# UreF minibinder: mutation notes

The target is the urease accessory protein UreF from a Gammaproteobacteria bacterium. All structures on this page, and every gain, loss or null effect reported with them, are computed estimates rather than measurements.

Target sequence: MRTRRPSVSAAAEARLWQLISPAAPVGAFHYSQGLEAAVEHGWVDDAAGLQKWLHAHLGRVLVRVDLPLISRAMAAWNVRDTAGLLQWDALALACRETRELRDEQRQMGHALGRLARGLGDVYPGAELCYSVAFGVMAANRNIPDERALAGFGFAWCENQIVAAQKLLPIGQIAGQQMLGDLAARLDNLVGEALCCDDASIGLCIPHGSVASARHETQYSRLFRS

Starting binder sequence: MSNPFSSGALIRMNIKVREAHNAYNDKNGGYSESSRRFAQVYLKISEVKDEDELDEILDKVFR

Structure prediction before any mutation:
Amino acid sequence: MRTRRPSVSAAAEARLWQLISPAAPVGAFHYSQGLEAAVEHGWVDDAAGLQKWLHAHLGRVLVRVDLPLISRAMAAWNVRDTAGLLQWDALALACRETRELRDEQRQMGHALGRLARGLGDVYPGAELCYSVAFGVMAANRNIPDERALAGFGFAWCENQIVAAQKLLPIGQIAGQQMLGDLAARLDNLVGEALCCDDASIGLCIPHGSVASARHETQYSRLFRS
Amino acid sequence: MSNPFSSGALIRMNIKVREAHNAYNDKNGGYSESSRRFAQVYLKISEVKDEDELDEILDKVFR
């Protein structure tokens, strides 16, 4: 395969760091995405349980939904395929199964869009889900796909650990150890996400759904998140 | 995954299925039941020949 070698300047890297920074005025990643309920129900009660929770959600949500959609948003925006971008946005929203999760994506996306326009970005005239908005901004900054996805994944895990620390007695050192463990896995996670074809975005969850239609209890547990 | 639909059609079909599931779940709140209905669509999706037939299946399954 012919590769376009990415040329990433210090300025381009810093622009990625700006997008993933907890200080970005997009609404900090306060949302637990089911972690608070998992803690309340006793499914996550210590650092080991949190690590298991993070691994499960990385494989089912980040790798199979958000990261592939960021890649698609970047590709569409790079060629100003607005119709394609909006179709990916509709899929991103549809993959959020509760009203609360959909509202979260819209609110965070709206805030990121306001940041983009405030920074002078060329930006679509439509409100976008957070992951799609992130892809647009990453594309505007010429951030390579692999780095944008890795940065998003890192920030996601950091936010989950911070949320867990508000709910459980997990120390700062233990949190950093978990984050380091995740960082060691980012290349594999990004590789999996980039291999996700259009037909299978979010459908990895439906593969579990087909099995669950024959074994109902397993599927029900998946959707209590 | 290989199937007879274009990439664009697959995206539209994926969105339709998920939106029907979400609407059912928003209205009814029963994750176990909505998940079962969602899976019924995917057991039939290989038999769907066009988007109109998918719409008919979704209307029946998420009634």
């Amino acid at each position: 395969m012919r590769t376009r070698r990415p040329s990433v300047s210090a300025a381009a890297e810093a622009r990625l760091w700006q997008l993933i920074s907890p200080a970005a005025p997009v609404g900090a990643f306060h949302y637990s995405q089911g972690l608070e309920a998992a803690v309340e129900h006793g499914w996550v009660d210590d650092a080991a349980g949190l690590q298991k929770w993070l691994h499960a959600h990385l494989g089912r949500v980040l790798v199979r939904v958000d990261l592939p959609l960021i890649s698609r948003a970047m590709a569409a925006w790079n060629v100003r395929d607005t119709a394609g971008l909006l179709q990916w946005d509709a899929l991103a929203l549809a993959c959020r199964e509760t009203r609360e999760l959909r509202d979260e994506q819209r609110q965070m996306g709206h805030a990121l869009g306001r940041l983009a326009r405030g920074l002078g970005d060329v930006y679509p005239g439509a409100e976008l889900c957070y992951s799609v908005a992130f892809g647009v901004m990453a594309a505007n900054r010429n951030i390579p796909d692999e780095r944008a996805l890795a940065g998003f994944g890192f920030a996601w895990c950091e936010n989950q650990i911070v949320a867990a620390q508000k709910l459980l007695p997990i120390g700062q050192i233990a949190g950093q150890q978990m984050l380091g463990d995740l960082a060691a896995r980012l290349d594999n996670l990004v590789g999996e996400a980039l291999c996700c074809d259009d037909a299978s975005i979010g459908l990895c969850i439906p593969h579990g759904s087909v099995a669950s239609a024959r074994h109902e209890t397993q599927y029900s547990r998946l959707f209590r998140s | 995954m290989s199937n007879p639909f274009s990439s664009g059609a697959l995206i539209r079909m994926n969105i339709k299925v998920r939106e029907a599931h979400n609407a059912y779940n928003d209205k009814n709140g029963g994750y176990s039941e909505s998940s079962r209905r969602f899976a019924q669509v995917y057991l039939k999706i290989s038999e769907v020949k066009d988007e109109d037939e998918l719409d008919e299946i979704l209307d029946k399954v998420f009634r």

1. Taken on its own, I11→V is predicted to favor binding. Position 11 sits on the binder's first helix, where the isoleucine rests against target Q87 and W88. The valine keeps both of those contacts and also reaches target D198. Elsewhere, the backbone of binder D26 gains a hydrogen bond to target R99. Valine is slightly smaller than isoleucine but just as greasy, so the likely reading is that this spot needs a compact hydrophobic side chain rather than a larger one. V11 is carried forward into the parent sequence.

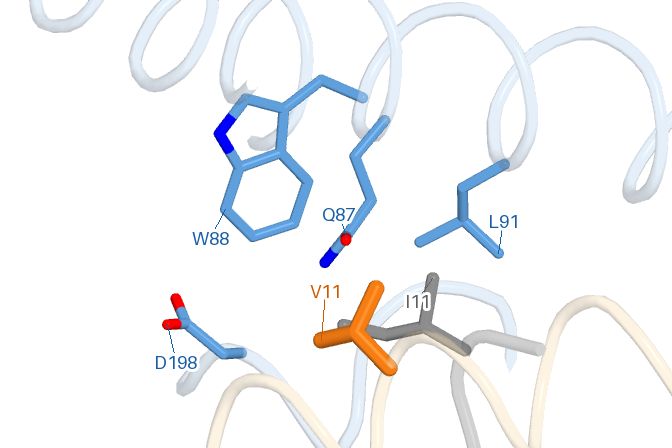
Close-up of I11→V, with the old binder side chain in gray, the new one in orange, and target residues Q87, W88, L91 and D198 in blue. Throughout, dashed lines are the polar contacts of just the one model drawn; the discussion ignores those that don't recur across predictions.

2. The verdict on Y42→K is improved binding, as predicted by the model. Position 42 is on the binder's second helix. The tyrosine lies against target L203, while the lysine shows no lasting contact with the target in this model. The mutation therefore trades an aromatic ring for a flexible, positively charged chain and gives up a visible contact in doing so. The contacts don't explain the gain. K42 joins the parent sequence.

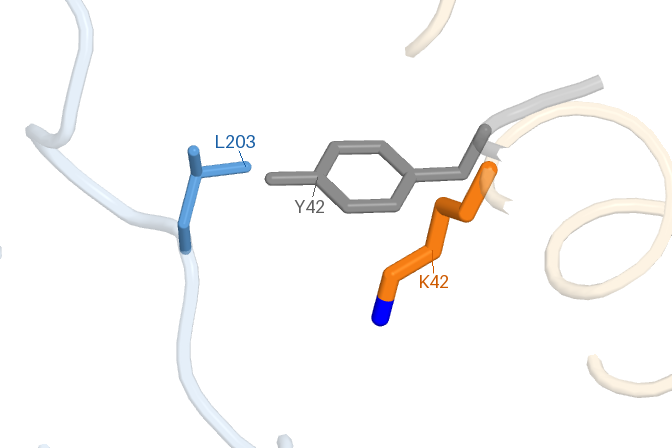
Close-up of Y42→K beside target residue L203.

3. Entry for N14→L; relative to the parent sequence, predicted binding deteriorates. N14 is in the middle of the first helix, and its side chain hydrogen-bonds to the backbone of target I201. Leucine can't make that bond. It rests on target A199 and L203 instead. Around it, the backbone of binder G8 gains a hydrogen bond to target Q87, and binder R18 gains one to the backbone of target C204, but V11 loses its contact with target D198. A plausible reason for the drop is that the new greasy contacts don't repay the lost polar one in this setting. The parent sequence keeps N14.

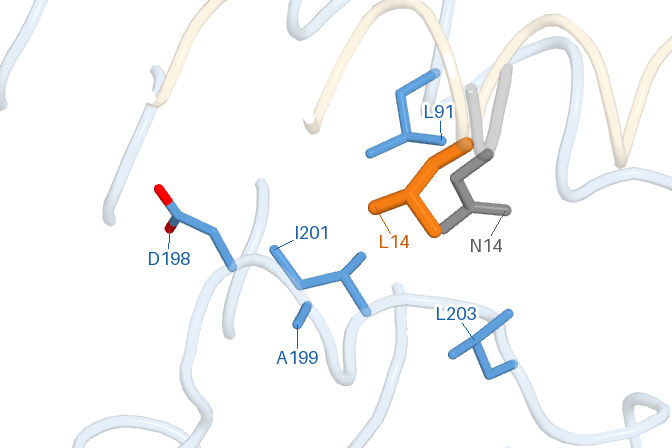
Close-up of N14→L with target residues L91, D198, A199, I201 and L203.

4. Taken together, R18→S and N25→Q are predicted to disfavor binding strongly. Both positions are on the first helix. In the parent sequence, R18 lies along target A94, C95 and G202, forms a salt bridge with target E97, and hydrogen-bonds to the backbone of G202. N25 hydrogen-bonds to the backbone of E97. The mutant has no reliably modelled placement on the target, so its new contacts can't be read. Serine is short and uncharged, so it can't replace arginine's salt bridge, which may account for part of the loss. The pair doesn't show how much each mutation contributes. Neither is kept.

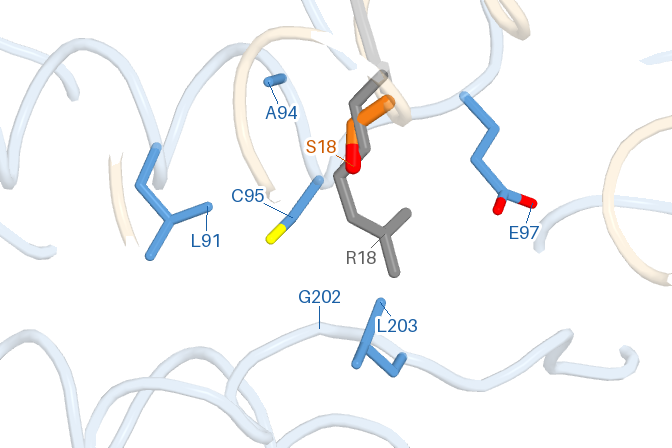
Close-up of R18→S with target residues L91, A94, C95, E97, G202 and L203.

5. The verdict on G8→S with S32→E is improved binding, again as a prediction. Position 8, near the start of the first helix, only grazes target Q87 both before and after the change. Position 32, on the second helix, goes from no lasting contact as serine to a salt bridge with target R214 as glutamate. Binder R18 also gains a hydrogen bond to the backbone of target C204. The new pairing of opposite charges at position 32 is the clearest candidate for the gain, but the two mutations aren't separated. Both S8 and E32 enter the parent sequence.

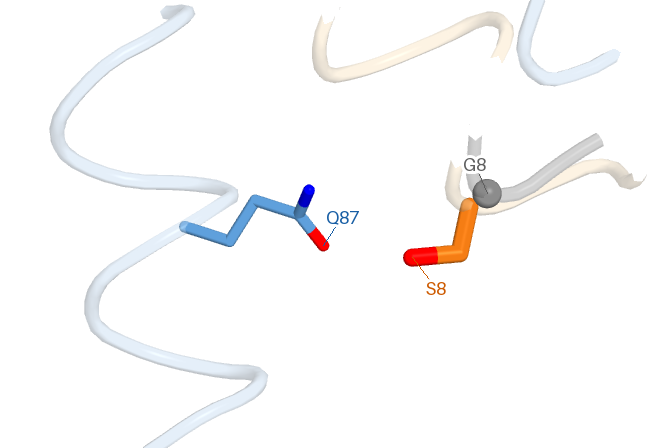
Close-up of G8→S beside target residue Q87.

6. Entry for S7→R, N14→L, R18→H and E19→Q; relative to the parent sequence, predicted binding improves. All four are on the first helix. S7 hydrogen-bonds to target D198; R7 forms a salt bridge with it and covers target W88, though it also sits near the like-charged target R72. L14 gives up the hydrogen bond to the backbone of I201, keeps L91 and L203, and adds A199. H18 loses the arginine's salt bridge with E97 and its bond to the backbone of C204, but it still bonds to the backbone of G202 and rests on A94, C95 and G202. Position 19 merely brushes A94 throughout. Binder L10 also gains contact with D198. The stronger charge pairing at position 7 may help, but the set doesn't isolate it. N14→L scored poorly alone in mutant 3, so its effect seems to depend on its surroundings. All four mutations are carried forward.

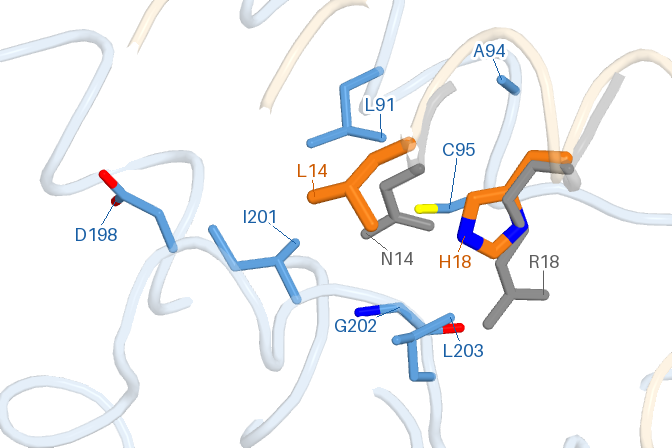
Close-up of R18→H and N14→L with target residues L91, A94, C95, D198, I201, G202 and L203.

7. Taken together, L14→E, N22→H and F38→T are predicted to disfavor binding strongly. On the first helix, L14 rests on target L91, A199 and L203; E14 keeps only A199, adding a hydrogen bond to its backbone. H22 retains N22's hydrogen bonds to the backbones of A94 and R96 and its contacts with E97 and R102, and also touches A94. On the second helix, F38 makes slight contact with E97, G202 and L203, whereas T38 makes none that lasts. Binder K42 gains a hydrogen bond to the backbone of I201, but L10 loses D198, N25 loses its bond to the E97 backbone, and D26 loses its salt bridge with R102. Putting a charge where leucine meets greasy residues is a likely cost, though the three mutations can't be told apart. The parent sequence is unchanged.

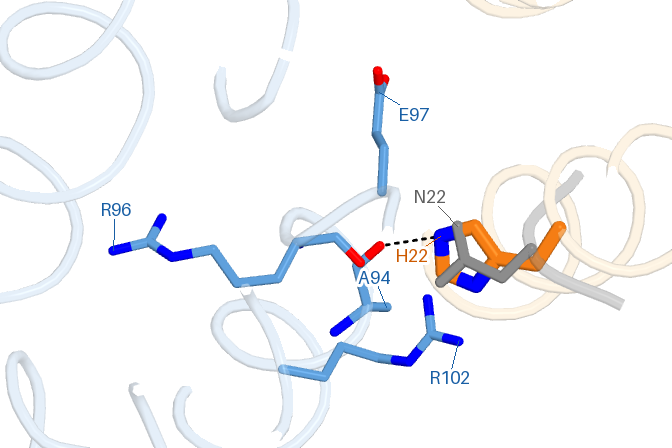
Close-up of N22→H with target residues A94, R96, E97 and R102.

8. The verdict on L14→I, Q19→V, N25→L and K42→Y is strongly reduced binding, by the model's estimate. I14 covers the same target residues as L14: L91, A199 and L203. V19 brushes A94 just as Q19 does, and Y42 rests on L203 just as K42 does in this parent sequence. L25 exchanges N25's hydrogen bond to the E97 backbone for contact with E97 itself. Nearby, binder N22 loses its bond to the backbone of R96 and its contact with R102, and Y31 loses A213. These are modest changes for so large a drop, and the contacts don't fully explain it. None of the four is kept.

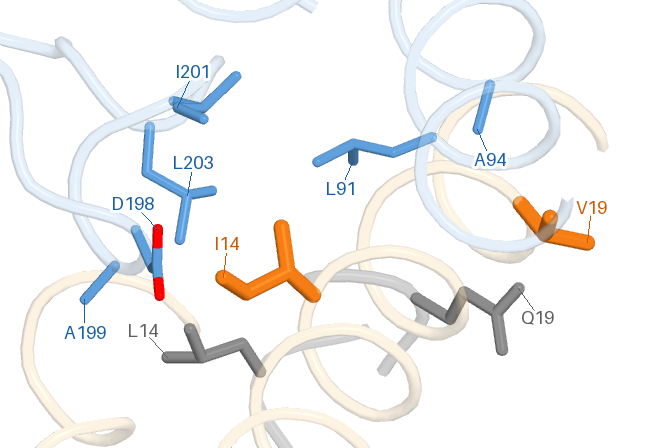
Close-up of L14→I and Q19→V with target residues L91, A94, D198, A199, I201 and L203.

9. Entry for I15→V and N25→H; relative to the parent sequence, predicted binding persists about unchanged. Position 15, on the first helix, rests on target A90 and L91 with either side chain. At position 25, the asparagine's hydrogen bond to the E97 backbone gives way to light contact with E97, T98 and A213. Isoleucine and valine are similar in character, which fits the steady result at position 15. The loss of the hydrogen bond at position 25 comes with no visible penalty in this pair. The parent sequence keeps I15 and N25.

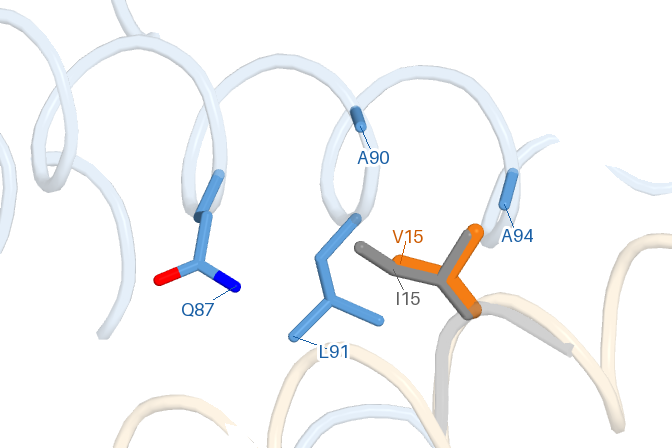
Close-up of I15→V with target residues Q87, A90, L91 and A94.

10. Taken on its own, R7→L is predicted to disfavor binding strongly. R7, near the start of the first helix, forms a salt bridge with target D198 and covers target W88, with the like-charged R72 close by. L7 still rests on both W88 and D198 but has no charge. Its removal relieves the crowding of positive charge near R72, yet the prediction falls sharply. The probable reason is the lost salt bridge, since the other contacts at this position remain. R7 stays in the parent sequence.

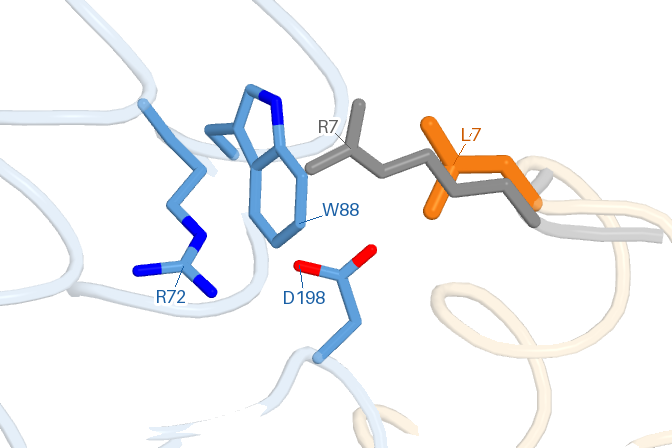
Close-up of R7→L with target residues R72, W88 and D198.

11. The verdict on L10→I, N25→L and K60→E is improved binding, as a prediction. I10 touches the same target residues as L10, D198 and A199. On the same helix, L25 replaces a hydrogen bond to the E97 backbone with contact against E97. Position 60, on the third helix, makes no lasting contact with the target before or after. Binder Y31 shifts its contacts, losing A213 but gaining I205 and a hydrogen bond to the backbone of P206. Binder N22 loses its bond to the R96 backbone and its contact with R102. The new Y31 contacts may contribute, but no single mutation can be credited. All three are carried forward.

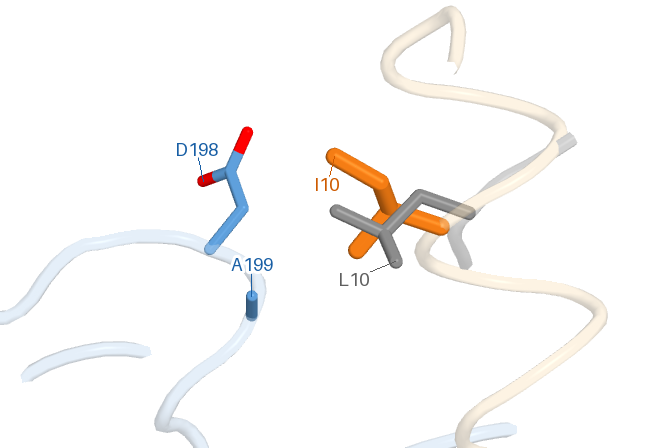
Close-up of L10→I with target residues D198 and A199.

12. Entry for I15→T; relative to the parent sequence, predicted binding persists about unchanged. Threonine is more polar than isoleucine and keeps contact with target A90 but not L91. Binder Y31 gains a hydrogen bond to target E97 and loses the one to the backbone of P206. The losses and gains may roughly offset each other. Along with mutant 9, this suggests that position 15 tolerates modest changes. The parent sequence retains I15.

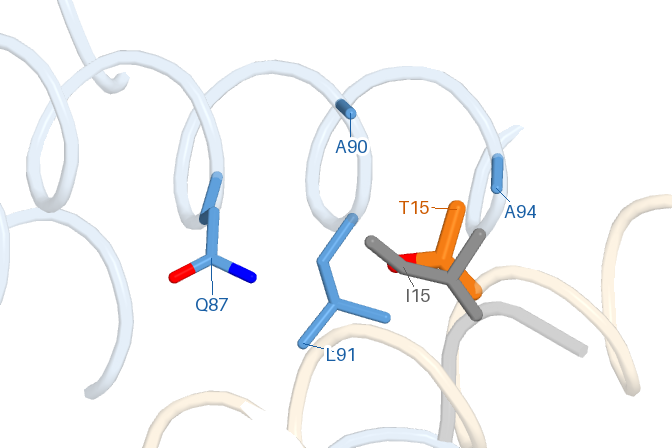
Close-up of I15→T with target residues Q87, A90, L91 and A94.

13. Taken together, N3→S, L43→R and I45→Q are predicted to disfavor binding. Position 3 is in the loop before the first helix, and positions 43 and 45 are on the second helix. Neither position 3 nor position 43 has lasting contact with the target in either version. I45 lightly touches target L203, and Q45 lightly touches A199 as well. The interface barely changes, so the contacts don't explain the decline. The parent sequence stays as it is.

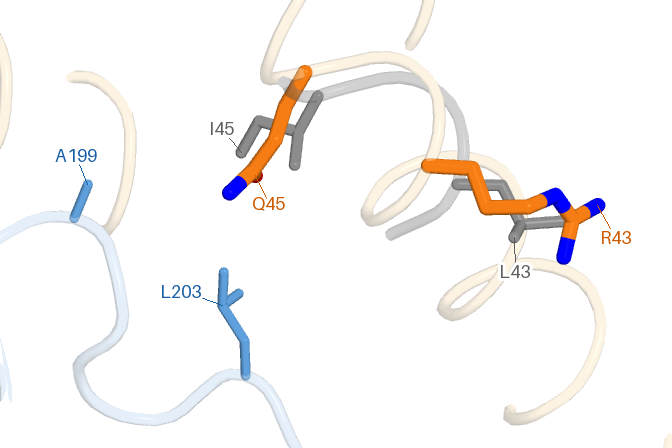
Close-up of I45→Q and L43→R with target residues A199 and L203.

14. The verdict on R7→E with I15→M is strongly reduced binding, as predicted. E7 still rests on target W88, but its negative charge now lies near the negative D198, where R7 forms a salt bridge. M15 keeps A90 and L91 and adds A94. Binder S8 loses both its backbone and side-chain hydrogen bonds to Q87, and V11 loses L91. Like charges repel, so the swap at position 7 is a likely contributor, in keeping with mutant 10. The effect of M15 can't be separated. Neither mutation is kept.

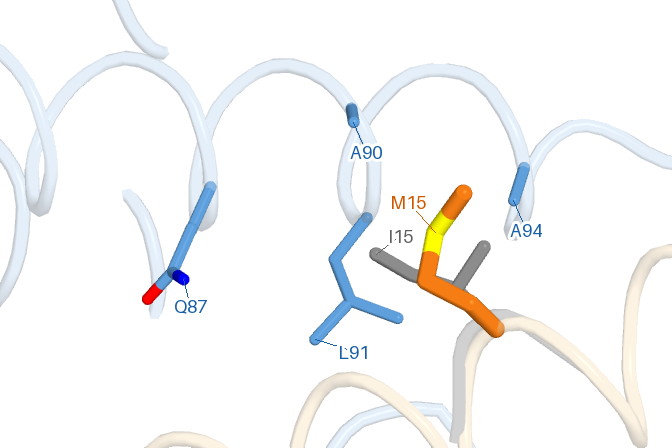
Close-up of I15→M with target residues Q87, A90, L91 and A94.

15. Entry for N22→Y; relative to the parent sequence, predicted binding deteriorates. N22, on the first helix, hydrogen-bonds to the backbone of target A94 and touches E97. Y22 gives up that bond and lies against E97 and T98. The whole binder shifts on the target: R7 swaps its salt bridge with D198 for one with D81 and gains a hydrogen bond to Q87, the S8 backbone loses its bond to Q87, and I15 gains A94. Tyrosine is much bulkier than asparagine, which may be what disturbs the fit. N22 is retained.

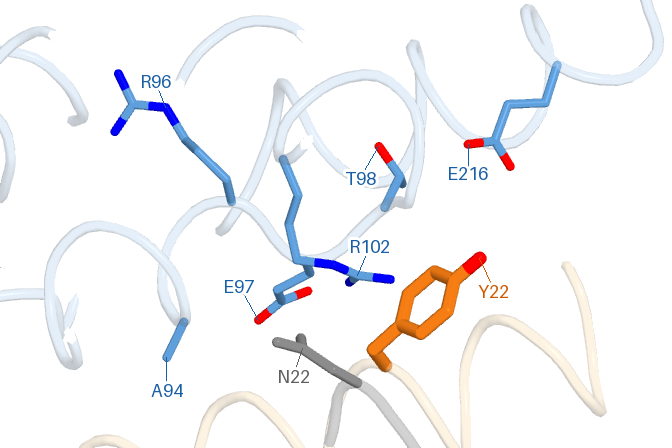
Close-up of N22→Y with target residues A94, R96, E97, T98, R102 and E216.

16. Taken together, S8→L, H18→T and L25→N are predicted to disfavor binding strongly. In the parent sequence, S8 makes backbone and side-chain hydrogen bonds to target Q87. H18 covers A94, C95 and G202 and bonds to the backbone of G202, while L25 lies against E97. The mutant can't be placed on the target with any certainty, so there are no new contacts to compare. Leucine's side chain can't hydrogen-bond as serine's does, which may be one cost among several. The parent sequence keeps all three of its residues.

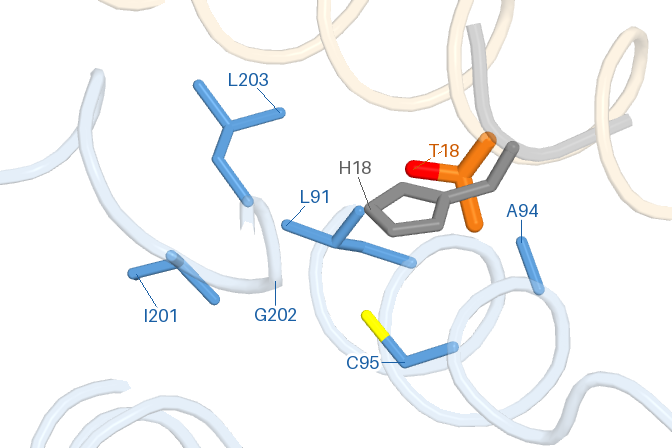
Close-up of H18→T with target residues L91, A94, C95, I201, G202 and L203.

17. The verdict on N3→D, Y31→I and F38→I is reduced binding, as predicted. On the second helix, Y31 rests on target I205, S209 and V210 and hydrogen-bonds to the backbone of P206, while F38 lies against L203. Both isoleucines lack lasting contact with the target. Position 3 has none in either version. Binder H18 also loses its bond to the G202 backbone. Isoleucine has neither an aromatic ring nor a polar group, so it can't replace what tyrosine offers, but the three mutations remain unseparated. None is carried forward.

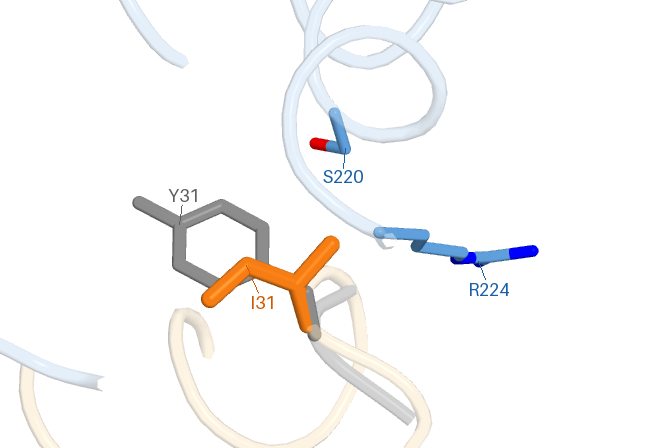
Close-up of Y31→I, with the old binder laid onto the new pose, and target residues S220 and R224.

The best design overall is the parent sequence as it stands after mutant 11. It is predicted to bind far better than the starting sequence, with a confidently modelled interface.

Final binder sequence: MSNPFSRSAIVRMLIKVHQAHNAYLDKNGGYEESSRRFAQVKLKISEVKDEDELDEILDEVFR

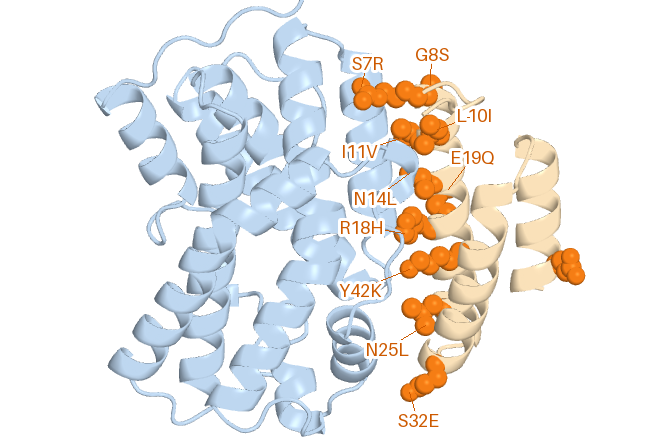
The whole final complex, with the target in pale blue, the binder in pale orange, and side chains that differ from the start shown as orange spheres.

**What this target wants from a binder**

The predictions favor a first helix that combines a charged end with a greasy middle. Position 7 calls for a positive side chain facing target D198: leucine alone is predicted to be much worse, and glutamate fares badly in a pair. Position 8 suits serine, which bonds to Q87. Small hydrophobic residues fit positions 10 and 11, with valine favored over isoleucine at 11. Leucine works at position 14 in the final setting, though it did not in the earlier one. Position 15 is forgiving, accepting isoleucine, valine or threonine.

Further along, position 18 seems to need a side chain that can both cover A94 and bond to the G202 backbone. Arginine and histidine do so, while serine and threonine appear only in failing combinations. Position 22 favors asparagine over bulky tyrosine. Leucine at position 25 belongs to one improving set and one failing set, so its value depends on context. On the second helix, tyrosine at 31 and phenylalanine at 38 supply contacts that isoleucine loses, and lysine is favored over tyrosine at 42.

The predictions advise against removing or reversing the charge at position 7, and against crowding position 22. They also urge caution about placing a charge at position 14 or trimming position 18, where the evidence comes only from combined mutations. Contacts alone are an incomplete guide, since several predicted changes have no visible cause at the interface.